Student: The target is a phage tail assembly protein from Caulobacteraceae: MTDTVFTTVEFEEGFKRGDETITKVQLRRPMAGELRGLSTMDVIRQEYAAIEKLTPRISMPALTIADVANLSAPDFLELGNAIADFFMSRQSREKAGL

The starting antibody Fv, numbered sequentially along each chain, is: VH: QVQLQQSGAELVKPGASVKLSCKASGYTSTFNFIYWVKQRPGQGLEWIGEILLELDNTNFNEKFKSKATLTVDKSSSTAYMQLSSLTSEDSAVYYCTRRRNYDYWGQGTLVTVSA VL: DIQMTQSPASLSVSVGETVTITCRASENVYIQFAWYQQKQGKSPQLLVYAVYILKDGVPSRFSGSGSGTQYSLKINSLQSEDFGSYYCQHRYSGRTTFGGGTKLEIK

Tutor: Every structure and outcome here is a model's prediction, untested by experiment.

Student: What do heavy-chain E50R and light-chain Y49W together do to binding?

Tutor: They are predicted to weaken it greatly, so both are dropped. In the parent sequence, E50 in CDR-H2 forms a salt bridge with target R45, and framework Y49 rests against target L77. The variant has no reliable pose. Arginine facing arginine may repel, but this round cannot separate the replacements.

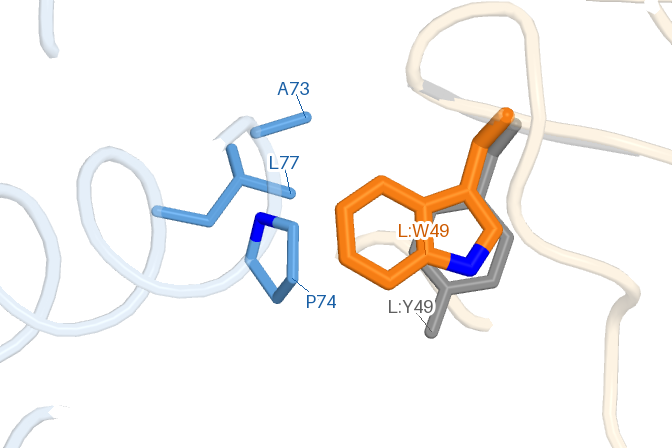
Light-chain Y49W overlaid on the earlier pose near target A73, P74 and L77, with the old side chain gray, the new orange and the target blue. The close-ups each come from a single predicted structure, whose polar contacts are dashed; the description keeps to bonds found in a majority of the models.

Student: How does light-chain I53V alter recognition?

Tutor: Predicted recognition improves, and V53 joins the parent sequence. Both side chains contact target P74 from CDR-L2. The smaller valine may fit the proline ring more comfortably, though the contacts show no difference.

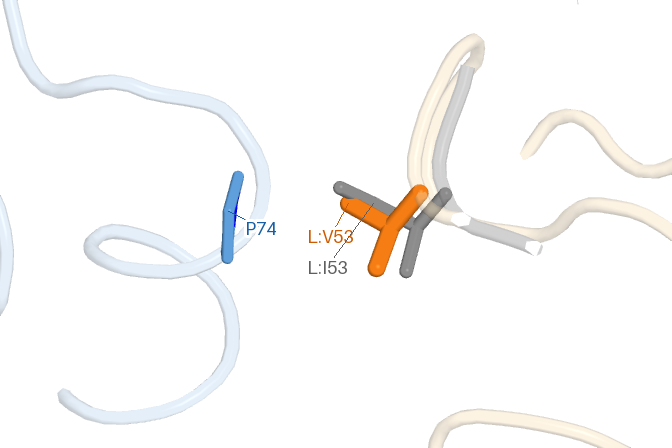
Light-chain I53V beside target P74.

Student: Would light-chain Y52W lose grip on the target?

Tutor: Yes, its modelled grip loosens, so tyrosine stays. Either ring in this CDR-L2 position lies against target P74. Tryptophan is bulkier and lacks the hydroxyl, but the contacts leave the cause open.

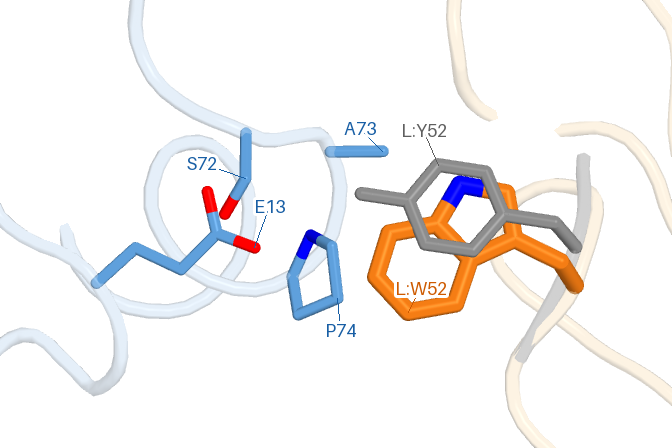
Light-chain Y52W near target E13, S72, A73 and P74.

Student: Is heavy-chain N57Y with light-chain S93N worth pursuing?

Tutor: Yes, the pair is predicted to bind better, and both are kept. Y57 in CDR-H2 retains asparagine's contact with target M41 and hydrogen bond to target R45. N93 in CDR-L3 retains the backbone hydrogen bond to target E47. Heavy-chain E50 loses its salt bridge and heavy-chain L52 eases off M41, so the gain is unexplained, and neither replacement can claim it alone.

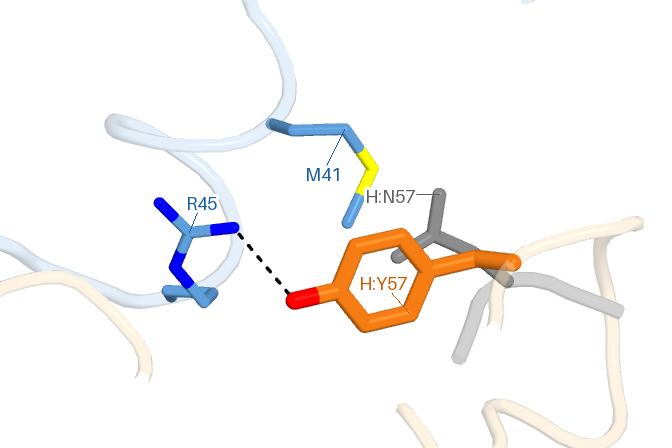
Heavy-chain N57Y beside target M41 and R45.

Student: Is heavy-chain N101R bad news for binding?

Tutor: Yes, predicted binding suffers, and N101 remains. This CDR-H3 position trades a hydrogen bond to target N81 for a salt bridge with target E78. An exposed charge pair may be worth less than a short, well-placed polar contact.

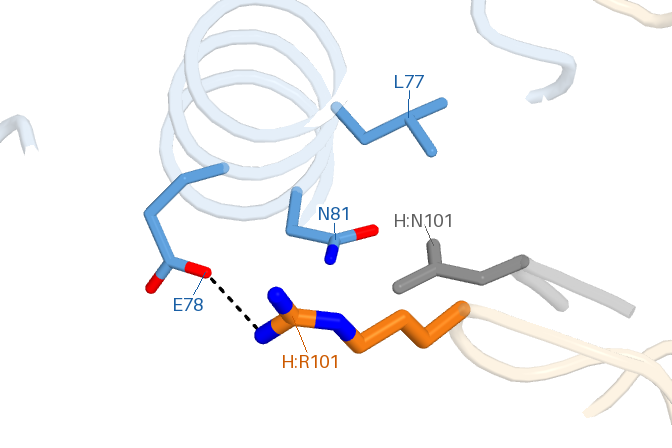
Heavy-chain N101R near target L77, E78 and N81.

Student: Would light-chain G94F be preferred over the parent sequence?

Tutor: No, the parent sequence is predicted to bind far better. Its G94, in CDR-L3, hydrogen-bonds through the backbone to target E47, whereas the variant finds no dependable pose. A rigid aromatic ring may crowd this close approach.

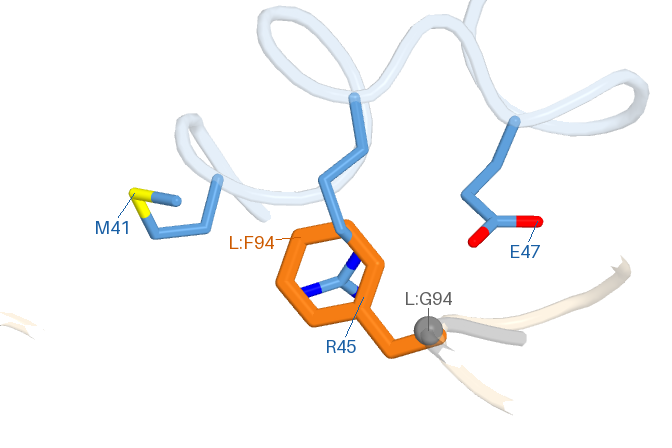
Light-chain G94F overlaid on the earlier pose near target M41, R45 and E47.

Student: What does heavy-chain F31K do to binding?

Tutor: It weakens predicted binding and is discarded. F31 in CDR-H1 nestles against target I44, F87 and M88, while lysine reaches only M88. That hydrophobic patch probably suits a ring better than a flexible, charged side chain.

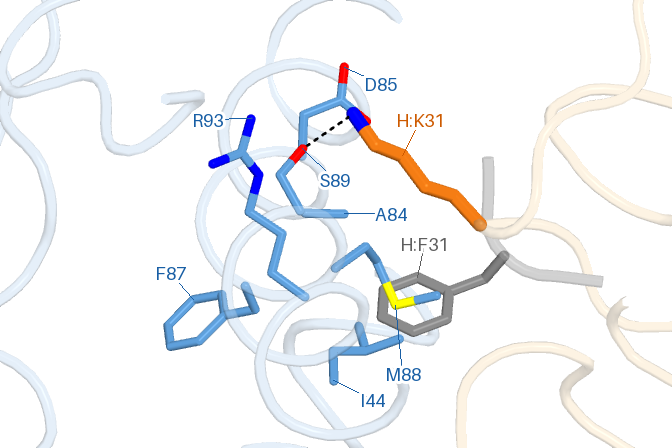
Heavy-chain F31K near target I44, F87 and M88.

Student: How does heavy-chain L52F alter recognition?

Tutor: Recognition worsens in the model, so leucine stays. L52 in CDR-H2 only grazes target M41. Phenylalanine reaches target I44, and heavy-chain E54 gains hydrogen bonds to target S89 and S92, but heavy-chain F31 loses its whole hydrophobic patch. The new ring seems to displace a more useful one.

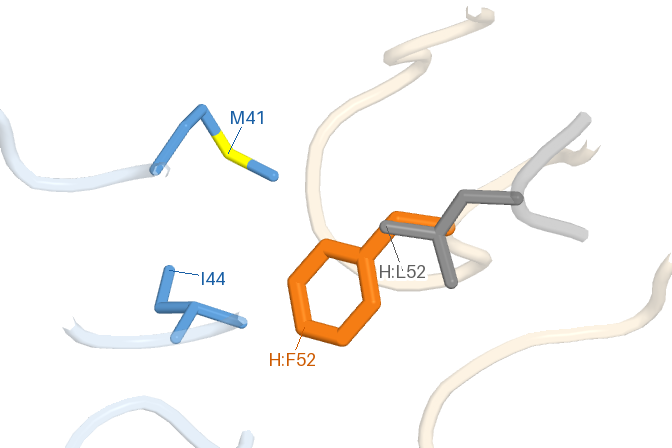
Heavy-chain L52F beside target M41 and I44.

Student: Would light-chain Y52W with light-chain G94Y lose grip?

Tutor: Yes, the predicted grip loosens sharply, and neither is kept. W52 still touches target A73 and P74 but loses tyrosine's hydrogen bond to the A73 backbone. Y94 contacts target M41, D42, R45 and E47 and hydrogen-bonds to D42, yet gives up the backbone bond to E47. Heavy-chain E50 regains its salt bridge, while heavy-chain R99 comes close to the like-charged R45. Either replacement could contribute, and added contacts need not mean a better fit.

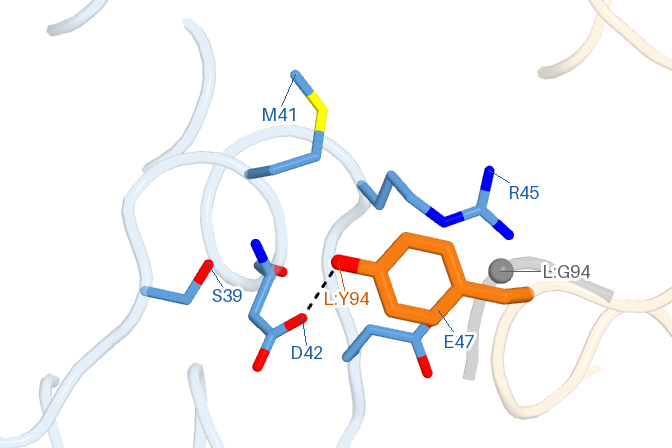
Light-chain G94Y near target M41, D42, R45 and E47.

Student: Is heavy-chain E54G worth pursuing?

Tutor: No, it is predicted to bind worse. E54 in CDR-H2 has no persistent target contact, and glycine merely brushes target S92. The contacts don't explain the loss, though glycine might make the loop too flexible.

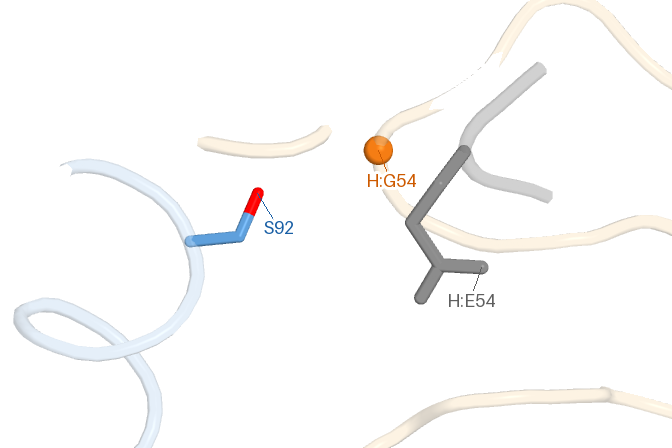
Heavy-chain E54G near target S92.

Student: Does light-chain I31Q spell trouble for binding?

Tutor: No, predicted binding rises greatly, and Q31 enters the parent sequence. In CDR-L1, isoleucine touches target A73, F76 and L77, and glutamine keeps only A73. However, light-chain Q32 now meets F76, light-chain Y92 meets target Y48, and heavy-chain E50 recovers its salt bridge with target R45. Removing the branched side chain may let its neighbours settle in.

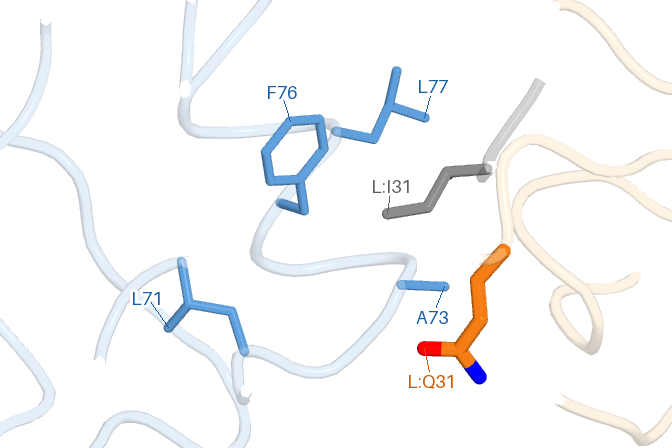
Light-chain I31Q near target L71, A73, F76 and L77.

Student: Would light-chain G94Q be preferred over the parent sequence?

Tutor: No, they are predicted to bind about equally, so glycine stays. Glutamine preserves the backbone bond to target E47 and adds hydrogen bonds to target D42 and R45, with no net benefit. The position apparently tolerates a flexible polar side chain better than a ring.

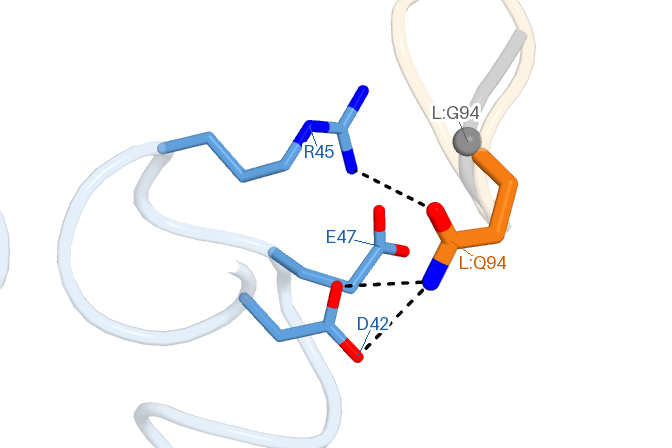
Light-chain G94Q near target D42, R45 and E47.

Student: What does light-chain R91Y do to binding?

Tutor: It severely weakens predicted binding and is dropped. R91 in CDR-L3 hydrogen-bonds to the backbone of target R45, while tyrosine makes no lasting contact. Light-chain G94 picks up a backbone bond to R45, but heavy-chain R100 loses its contact with target N81 and salt bridge with target D85. R91 may help position both chains.

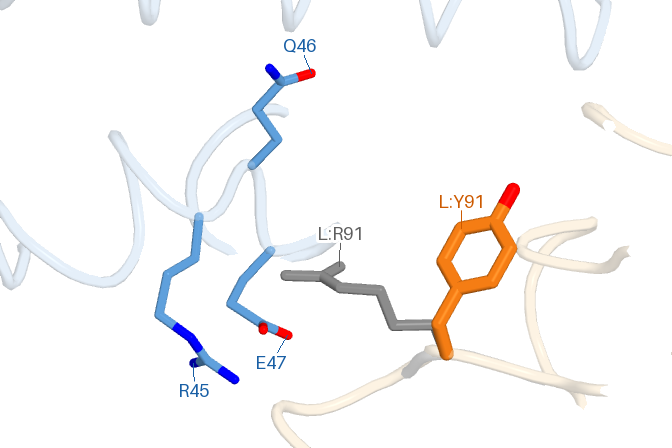
Light-chain R91Y near target R45, Q46 and E47.

Student: How does heavy-chain F33W alter recognition?

Tutor: Predicted recognition is essentially unchanged, so F33 stays. Both rings lie against target I44 and R45 from CDR-H1, suggesting that phenylalanine already covers the useful surface.

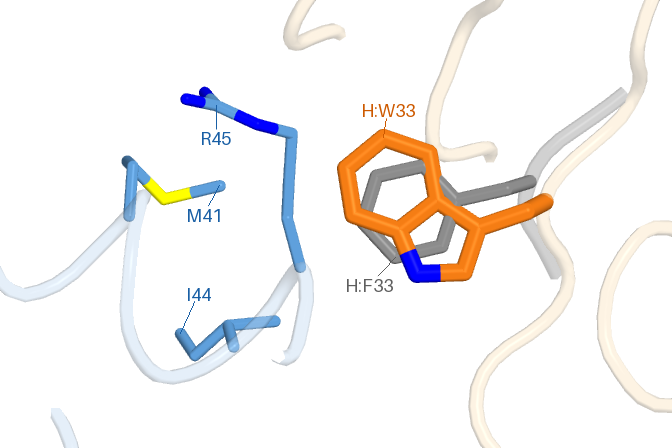
Heavy-chain F33W near target M41, I44 and R45.

Student: Would heavy-chain N59Y with heavy-chain R99Q lose grip?

Tutor: No, the modelled grip is about the same, and the parent sequence stands. In CDR-H2, Y59 leans on target R45, which asparagine only skims. In CDR-H3, Q99 loses arginine's contact and backbone hydrogen bond with R45. Heavy-chain Y57 also lets go of R45, and heavy-chain R100 loosens against target N81. Gains and losses may cancel, but neither replacement is tried alone.

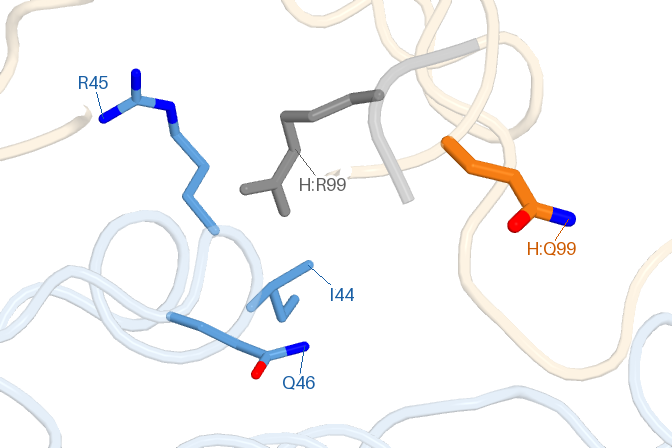
Heavy-chain R99Q near target I44, R45 and Q46.

Student: Is heavy-chain Y57I worth pursuing?

Tutor: Not for binding, which is predicted to hold steady, so Y57 remains. Isoleucine keeps the contact with target M41 but loses tyrosine's packing and hydrogen bond with target R45. Those R45 contacts therefore look dispensable here.

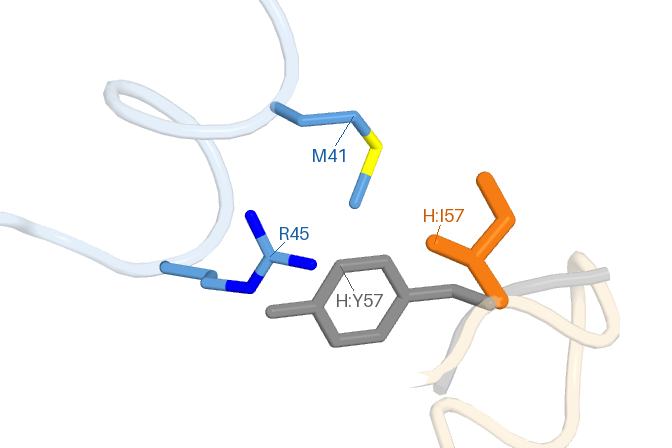
Heavy-chain Y57I beside target M41 and R45.

Student: Is light-chain A50I bad news for binding?

Tutor: Yes, predicted binding suffers badly, so alanine stays. A50 in CDR-L2 sits against target A73 and P74, and isoleucine swaps P74 for L77. Heavy-chain F33 gains target M41 and heavy-chain N101 gains target L77 and N81, but heavy-chain Y57 and R99 lose contacts with target R45. Extra bulk in a snug spot probably shifts the whole antibody.

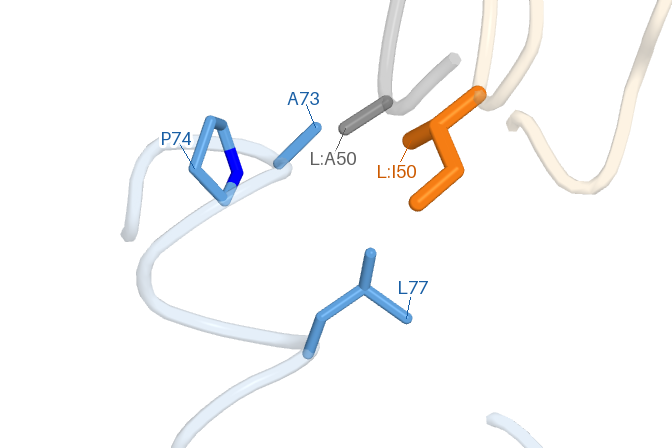
Light-chain A50I near target A73, P74 and L77.

Student: Would light-chain Q32V be preferred over the parent sequence?

Tutor: No, the parent sequence binds far better in the prediction. Q32 in CDR-L1 lies against target Y48 and F76, which valine seems too short to reach. The heavy-chain E50 salt bridge and the light-chain Y92 contact with Y48 vanish too.

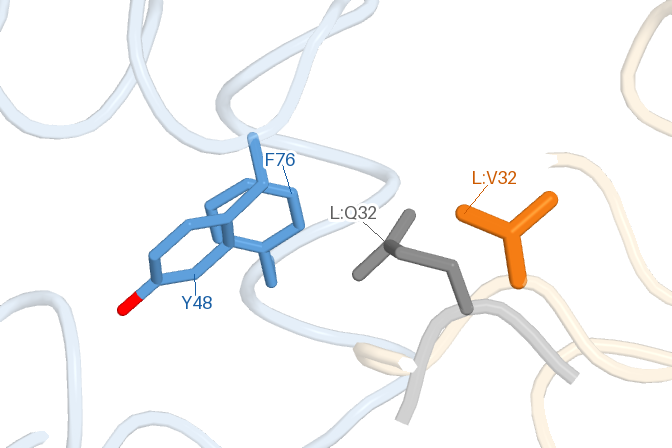
Light-chain Q32V near target Y48 and F76.

Student: Which design comes out best overall?

Tutor: The one carrying heavy-chain N57Y and light-chain I31Q, I53V and S93N. It has a confidently modelled interface and is predicted to bind far better than the start: VH: QVQLQQSGAELVKPGASVKLSCKASGYTSTFNFIYWVKQRPGQGLEWIGEILLELDYTNFNEKFKSKATLTVDKSSSTAYMQLSSLTSEDSAVYYCTRRRNYDYWGQGTLVTVSA VL: DIQMTQSPASLSVSVGETVTITCRASENVYQQFAWYQQKQGKSPQLLVYAVYVLKDGVPSRFSGSGSGTQYSLKINSLQSEDFGSYYCQHRYNGRTTFGGGTKLEIK

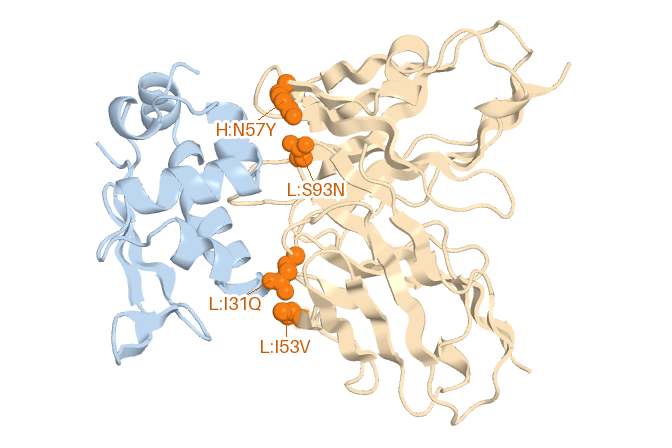
The final complex, with the target pale blue, the binder pale orange and side chains that differ from the start as orange spheres.

Student: What does this target want from a binder?

Tutor: The predictions favor surrounding target R45 with an acid at heavy-chain 50, an aromatic ring at heavy-chain 33 and a backbone-bonding arginine at light-chain 91. They favor heavy-chain F31 on the hydrophobic I44, F87 and M88 patch, with heavy-chain R100 facing target D85. Light-chain 31 and 32 do well as glutamines, with Q32 reaching target Y48 and F76. Around target A73 and P74, compact light-chain A50 and V53 are preferred, alongside Y52. Light-chain 94 can be glycine or glutamine, both preserving the backbone bond to target E47.

The predictions argue against rings at light-chain 91 and 94, more bulk at light-chain 50 or at position 52 of either chain, valine at light-chain 32, glycine at heavy-chain 54, and positive charge at heavy-chain 31 or 101.